User: The target is the PTS sugar transporter subunit IIA from a Gammaproteobacteria bacterium.

Target sequence: MAHNEFLHVVIRFETIFTPVTVRFVHNCQSRKSALQHSAQIIHQERKSIDSRKLLEKLTEREELACTVIDDTRVALPHCRLEECSTPIGALLRFKPDVPFGNAGAVTLAFTLVVPVETDDDHLQILKTIAMVCSDPSQLGELLEARSPTSLRDTFLSFARQIE

Starting minibinder: SDAAEALAELRRIARELKREARRNGLAGSREFRRLRVKLILAPELAISEDDGFVSRRDFDRFMRDLQRDFRRFRRAARR

Structure prediction before any mutation:
């Protein structure tokens, strides 16, 4: 049977979470430091995004509504940024876990930056990440990854299955 | 503000969903997980509506659908 109505946007997660932006981070002690690491790594991959302005926007968004996914040890820090031309993110694994205030300890942060005018892609990206992290089996495999390369490849595999 | 009010309502729904799922042993159910994904997305829709990137009509529809799905979950949980 030919499937001829692929009207949904196919998200190319390999361009969002790149080999540069997927990292293990040791001894990160606070939410602010976790967001700062994400902002610095995203700037490293895309120089047009200023890390200080990105940190400010991520912090503002997190203060409006905490992005920790309840009972998963995963956070989805995200924001819109004028200097962002296409979606980009960082996937950080912390050892030990990072306290995110009253929301609890975080092992994985999926940080996402999107252009100001990209509503549909924004929600689709967040939805896919939320679906992977809300599946106990898939989340378990992400948490067991032993290298940044393995973490990235495992996530990309699960994201493709959901599309 | 409208975003602040919506965010407060969403926090209330999230707390109630968690309590109902725990009380009735449904934290692992497909229905709970589906609602949870919607509750992860809902704050972004509320903020985007307040910023003018999502229409009030689309946000209101999403909220009505979420509230309907939550009521259905609660009814199923109580049987």
């Amino acid at each position: 049977m030919a499937h001829n109505e692929f009207l949904h946007v196919v998200i190319r997660f390999e361009t969002i979470f790149t080999p540069v932006t997927v990292r293990f981070v040791h001894n990160c002690q606070s939410r602010k430091s976790a967001l700062q690491h994400s902002a610095q790594i995203i700037h490293q991959e895309r120089k047009s995004i200023d890390s200080r302005k990105l940190l400010e926007k991520l912090t503002e968004r997190e203060e409006l509504a905490c992005t920790v996914i309840d009972d998963t040890r995963v956070a989805l820090p995200h924001c819109r940024l004028e200097e962002c031309s296409t979606p980009i993110g960082a996937l950080l694994r912390f050892k030990p876990d990072v306290p995110f205030g009253n929301a609890g300890a975080v092992t994985l942060a999926f940080t996402l930056v999107v252009p100001v005018e990209t509503d549909d892609d924004h929600l689709q990206i967040l939805k896919t990440i939320a679906m992977v992290c809300s599946d106990p089996s898939q989340l378990g495999e992400l948490l067991e990854a032993r290298s940044p390369t393995s973490l990235r490849d495992t996530f990309l595999s699960f994201a493709r299955q959901i599309e | 503000s409208d975003a602040a009010e919506a965010l407060a309502e969403l926090r209330r729904i999230a707390r109630e969903l968690k309590r109902e799922a725990r009380r009735n042993g449904l934290a692992g159910s497909r229905e709970f997980r589906r609602l949870r994904v919607k509750l992860i997305l809902a704050p972004e829709l509320a903020i985007s509506e307040d910023d003018g990137f999502v229409s009030r009509r689309d946000f209101d529809r999403f909220m009505r659908d979420l509230q309907r799905d939550f009521r259905r979950f609660r009814r199923a949980a109580r049987r």

Reply: Every structure and binding outcome here is computed, and none is measured.

User: The first mutant changes binder Pro43 to Thr and Ile47 to Val. Pro43 grazes target Arg61 and Ala65, while Ile47 rests against Arg61 and Leu64. What happens?

Reply: Predicted affinity rises, and this becomes the working design. Both new residues keep the old contacts, so these don't explain the gain. Removing a proline may steady the binder's second helix, but neither mutation is tested alone.

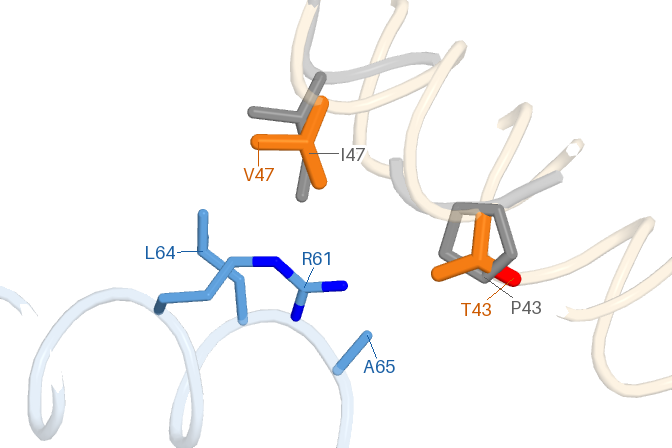
Pro43 to Thr and Ile47 to Val by target Arg61, Leu64 and Ala65, with old side chains gray, new ones orange and target residues blue. The close-ups each come from a single predicted structure, whose polar contacts are dashed; the text counts only contacts that most of the models share.

User: What about binder Lys38 to Tyr with Thr43 to Trp? Lys38 has no steady target contact, and Thr43 brushes target Arg61 and Ala65.

Reply: Computed binding goes down sharply, so both are dropped. Tyr38 stays off the target, Trp43 presses on target Ala65, and binder Lys18 loses its salt bridge to target Asp70. The large ring at 43 may crowd the interface, though Tyr38 could share the blame.

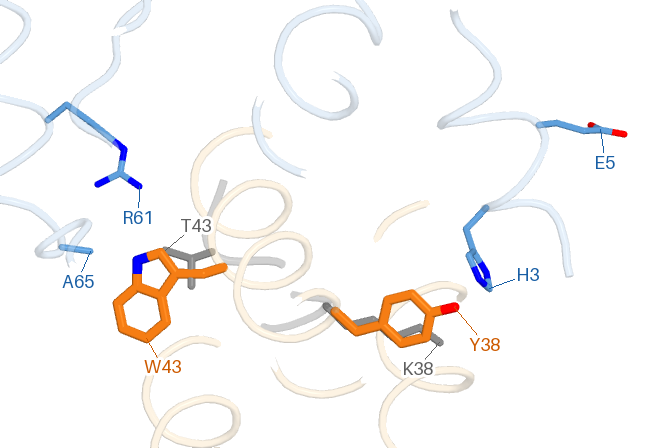
Lys38 to Tyr and Thr43 to Trp, with target Arg61 and Ala65.

User: Binder Val37 lies against target Lys127, Ala130 and Met131. How does Val37 to Ser fare?

Reply: It is expected to be a much weaker binder. Serine keeps only Met131, and binder Glu44 loses its hold on target His122. This largely nonpolar patch of target helix probably needs a hydrophobic side chain to cover it.

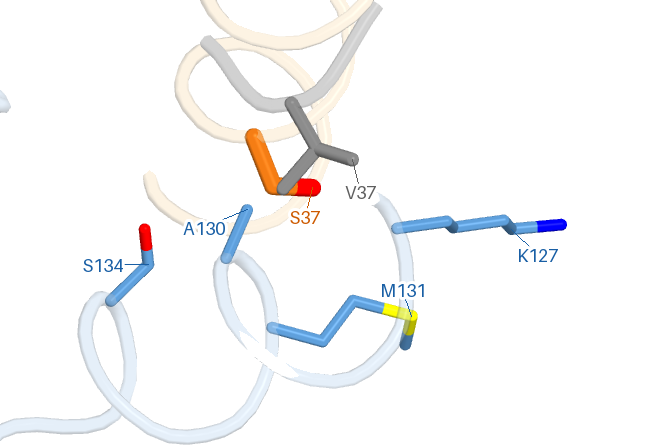
Val37 to Ser beside target Lys127, Ala130 and Met131.

User: And Ala3 to Leu, in the binder's first helix? The alanine makes no lasting contact with the target.

Reply: That is a predicted gain, and Leu3 joins the working design. The longer side chain reaches target Leu64, probably burying hydrophobic surface that alanine is too short to cover.

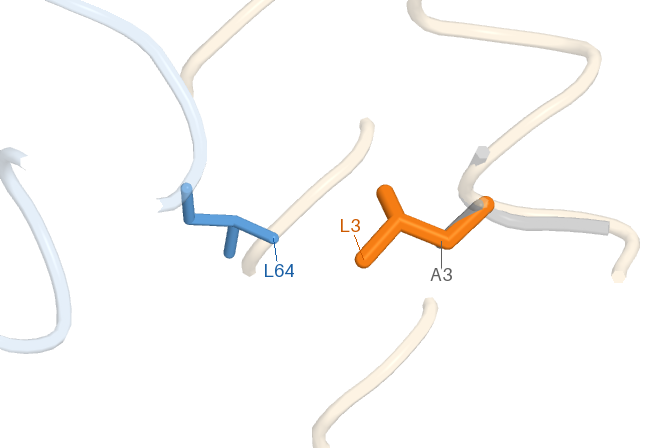
Ala3 to Leu next to target Leu64.

User: Suppose the binder takes Lys38 to Ala and Ile40 to Val. Lys38 is off the interface, and Ile40 leans on target Ile69.

Reply: Computed binding hardly moves, and neither is kept. Ala38 touches no target residue, Val40 meets target Ala130 instead, and binder Arg36 picks up Ile69. A slightly smaller hydrophobic residue seems adequate at 40.

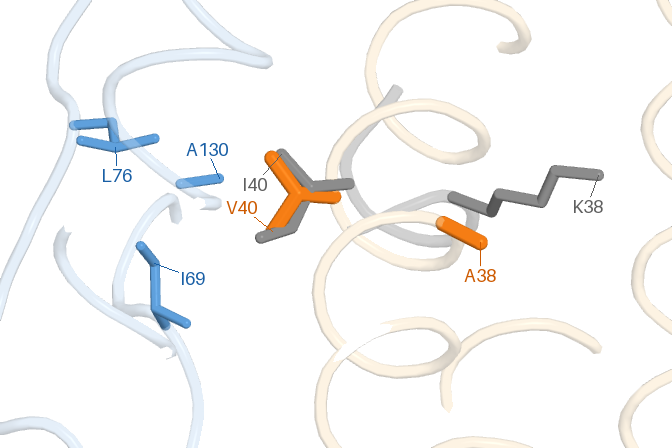
Ile40 to Val and Lys38 to Ala, with target Ile69, Leu76 and Ala130.

User: Next is binder Arg34 to Asp with Ser48 to Glu. Arg34 has no steady target partner, while Ser48 hydrogen-bonds to target Arg80.

Reply: Predicted affinity is about level, so the working design stands. Asp34 stays clear of the target. Glu48 forms a salt bridge with Arg80 and touches target His122, while binder Leu3 slips off target Leu64. The charge pair may offer little over the hydrogen bond it replaces.

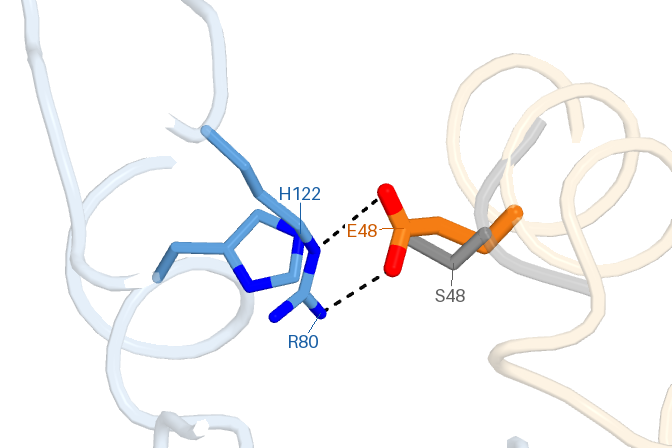
Ser48 to Glu with target Arg80 and His122.

User: Binder Asp50 doesn't engage the target. What does Asp50 to His do?

Reply: It makes no real difference to computed binding and is left out. Histidine finds no target partner either, which probably explains the tolerance.

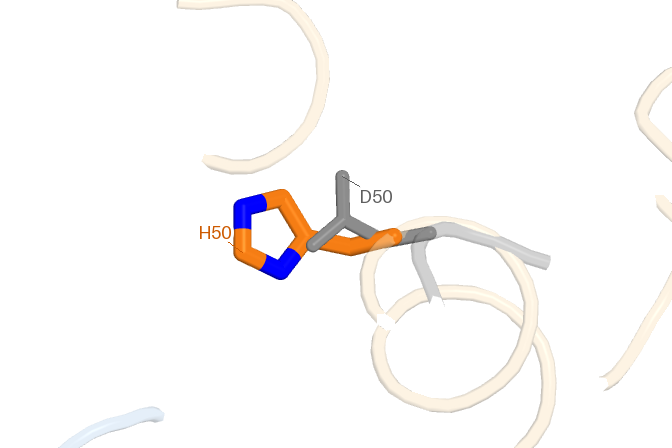
Asp50 to His, with no target residue near enough to draw.

User: How about binder Arg34 to Asp with Phe53 to Arg? Arg34 is away from the target, and Phe53, in a loop, sits on target Arg80 and Val116.

Reply: The mutant is about as good a predicted binder and isn't adopted. Asp34 again makes no contact. Arg53 lies against both target residues and hydrogen-bonds to the backbone of Val116, which may offset placing a positive charge near Arg80.

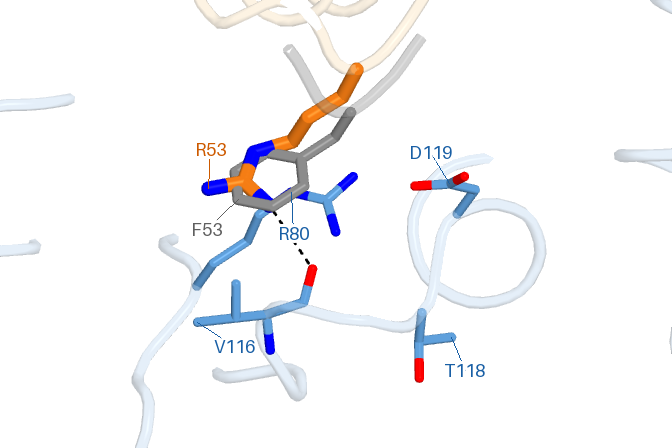
Phe53 to Arg near target Arg80 and Val116.

User: Now take binder Leu7 to Thr and Phe53 to Pro. Leu7 touches target Ala65, and Phe53 covers target Arg80 and Val116.

Reply: The result is a large predicted loss. Neither new residue holds the target, binder Leu3 leaves target Leu64, and binder Ser48 loses its hydrogen bond to Arg80. Both replacements are probably too short, and proline may also reshape the loop, but their effects can't be separated.

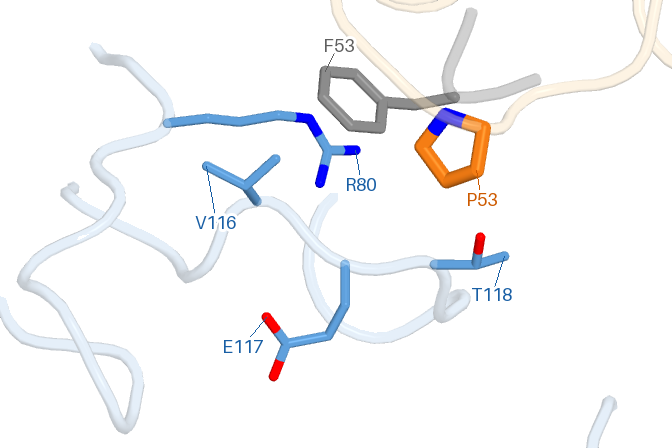
Phe53 to Pro, with target Arg80 and Val116.

User: What of binder Leu7 to Ala with Glu44 to Ser? Leu7 meets target Ala65. Glu44 forms a salt bridge with target Arg61, hydrogen-bonds to His78 and His122, and nestles against His122, Leu123 and Leu126.

Reply: Predicted affinity falls steeply. Ala7 loses the target, and Ser44 retains only hydrogen bonds with Arg61. The binder shifts, breaking the salt bridges from its Lys18 to target Asp70 and Asp71. Losing the glutamate's network is a likely cause, though Ala7 may contribute.

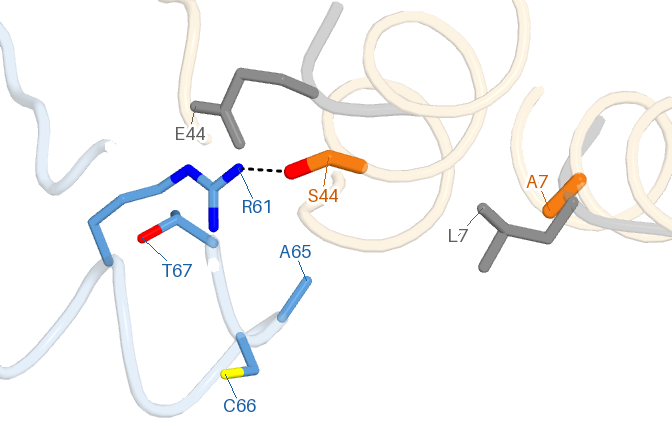
Glu44 to Ser and Leu7 to Ala by target Arg61 and Ala65, with the old binder overlaid on the new pose.

User: And binder Glu44 to Leu alone, changing that same partner of target Arg61, His78 and His122?

Reply: This is a far poorer predicted binder. Leu44 touches only target Thr67, the pose shifts, and binder Lys18 again loses its salt bridges. Leucine offers similar bulk but no charge or side-chain hydrogen bonds, so the carboxylate appears to be what holds the binder in position.

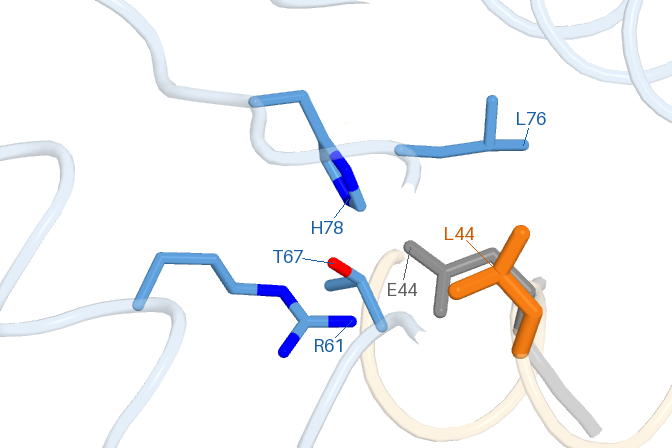
Glu44 to Leu among target Arg61, Thr67 and His78, with the old binder superimposed on the new pose.

User: Neither binder Glu5 nor Arg34 has a steady target contact. What follows from Glu5 to Asp plus Arg34 to Asp?

Reply: Computed binding is essentially unchanged, and both are passed over. Neither aspartate reaches the target. Binder Arg22 gains a salt bridge to target Asp71, with no evident benefit.

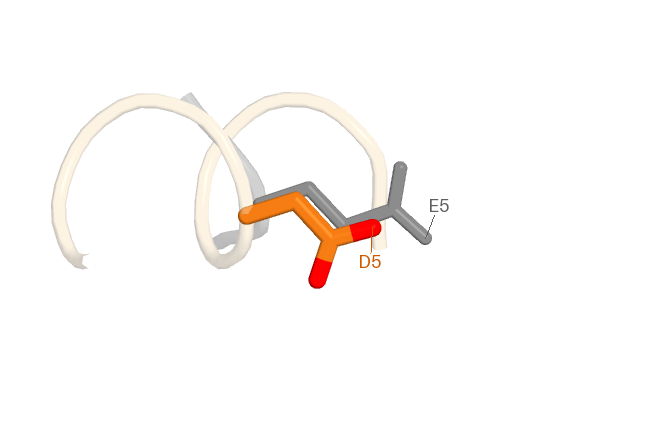
Glu5 to Asp, with no target residue close enough to show.

User: Consider binder Ile40 to Ser with Phe53 to Tyr. Ile40 contacts target Ile69, and Phe53 contacts target Arg80 and Val116.

Reply: This mutant is expected to be a far weaker binder. Tyr53 preserves both contacts, whereas Ser40 makes none. With valine tolerated at 40 earlier, lost hydrophobic packing there is the likelier cause, although neither mutation is isolated.

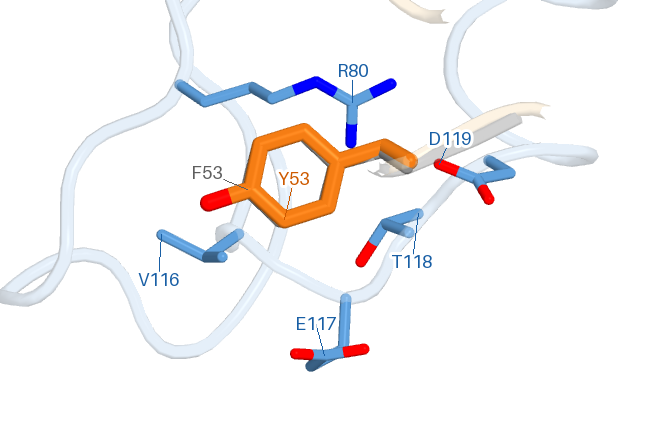
Phe53 to Tyr alongside target Arg80 and Val116.

User: What does binder Phe53 to Arg do by itself, at that spot on target Arg80 and Val116?

Reply: Predicted affinity holds roughly steady, and Phe53 stays. Arg53 lies along Arg80 despite their like charges and again hydrogen-bonds to the Val116 backbone. An aromatic ring seems dispensable if the replacement can still reach the target.

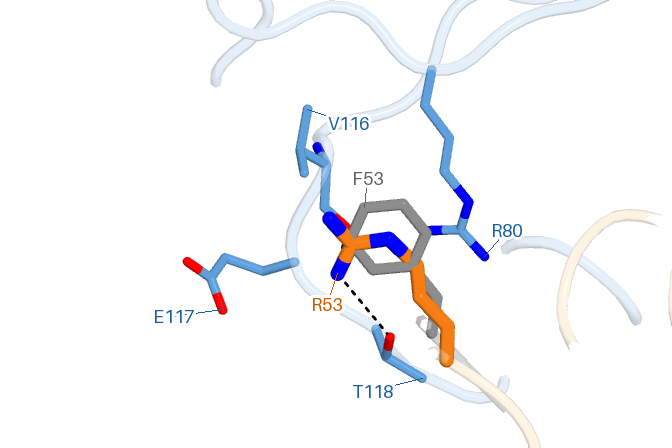
Phe53 to Arg with target Arg80, Val116 and Glu117.

User: Binder Arg22 only skims target Asp71. How about Arg22 to Lys?

Reply: There is no clear predicted gain or loss, so Arg22 remains. Lysine makes no steady contact, suggesting that the original touch contributes little.

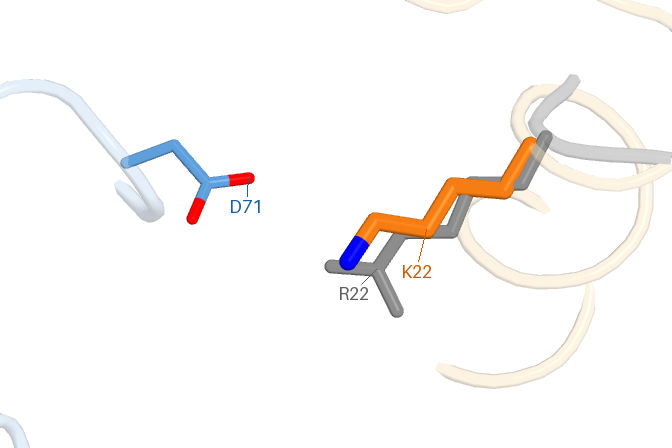
Arg22 to Lys near target Asp71.

User: And binder Arg33 to Gln? The arginine rests on target Ser134 and Pro136.

Reply: Computed binding stays about where it is, and the mutation isn't kept. Gln33 retains Ser134 but not Pro136, so neither that contact nor the positive charge looks essential.

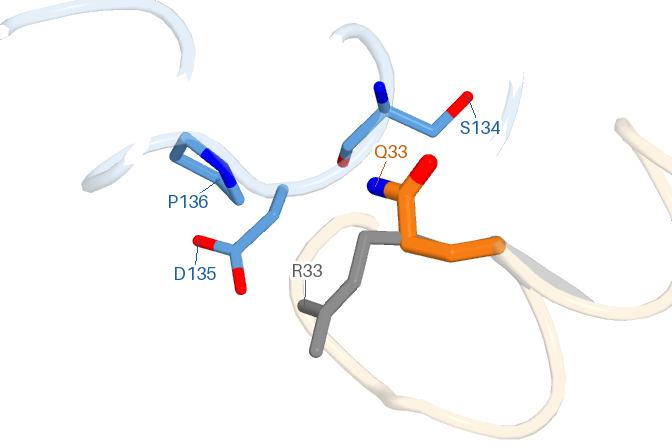
Arg33 to Gln beside target Ser134, Asp135 and Pro136.

User: Binder Leu41 fits against target Leu126 and Lys127. What comes of Leu41 to Trp?

Reply: Computed binding goes down a long way. Trp41 keeps Lys127 but trades Leu126 for target Leu123. The rigid ring is probably too bulky to settle against this target helix as leucine does.

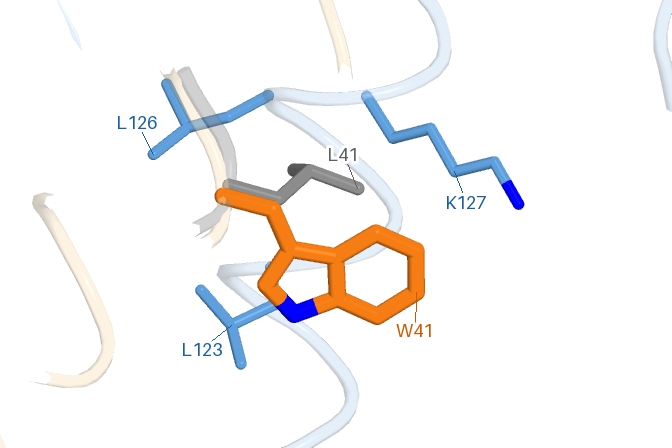
Leu41 to Trp against target Leu123, Leu126 and Lys127.

User: What about binder Arg36 to Met with Asp50 to His? Arg36 lies on target Asp70 and hydrogen-bonds to its backbone, while Asp50 has no target partner.

Reply: Predicted affinity is much the same, and neither is carried forward. Met36 stays against Asp70 without the hydrogen bond, His50 makes no contact, and binder Lys18 loses its salt bridge to target Asp71. Those polar links appear expendable.

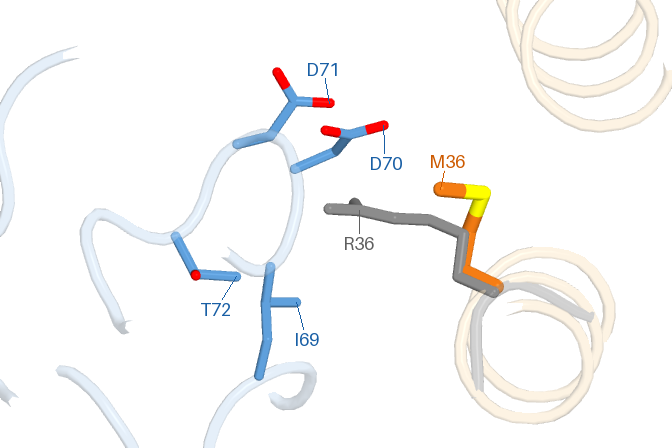
Arg36 to Met by target Ile69, Asp70 and Asp71.

User: Which design comes out best overall?

Reply: The working design, carrying Ala3 to Leu, Pro43 to Thr and Ile47 to Val. It is expected to be a much stronger binder than the starting one, and its interface is modelled with confidence.

Final sequence: SDLAEALAELRRIARELKREARRNGLAGSREFRRLRVKLILATELAVSEDDGFVSRRDFDRFMRDLQRDFRRFRRAARR

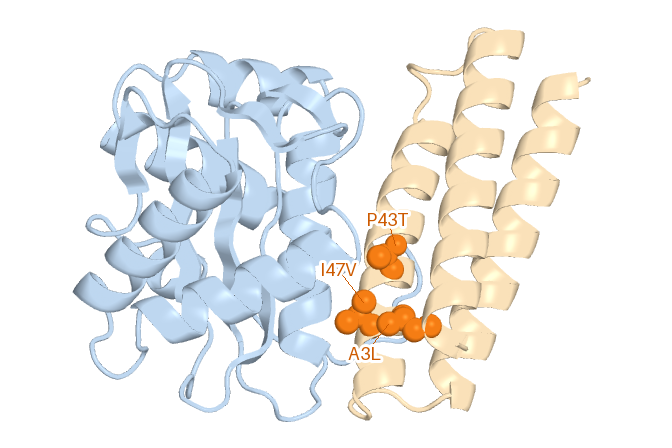
The final complex, with the target pale blue, the binder pale orange and side chains that differ from the start as orange spheres.

User: So what does this target want from a binder?

Reply: The predictions favor a glutamate at binder position 44, pairing with target Arg61, His78 and His122, surrounded by medium-sized hydrophobic side chains. These are Val37 on target Ala130 and Met131, Leu41 on Leu126 and Lys127, and probably isoleucine or valine at 40, near Ile69 and Ala130.

They also favor binder Leu3, and probably Leu7, over target Leu64 and Ala65, with Thr43 and Val47 supported only as a pair. Binder position 53 seems to need a side chain long enough to reach target Arg80, such as phenylalanine or arginine. Binder positions 22, 33, 34, 36 and 50 tolerate the mutations tried.

The predictions argue against losing the carboxylate at 44, serine at 37 and tryptophan at 41. Serine at 40, tryptophan at 43, proline at 53 and smaller residues at 7 also look best avoided, though each appears only alongside another mutation.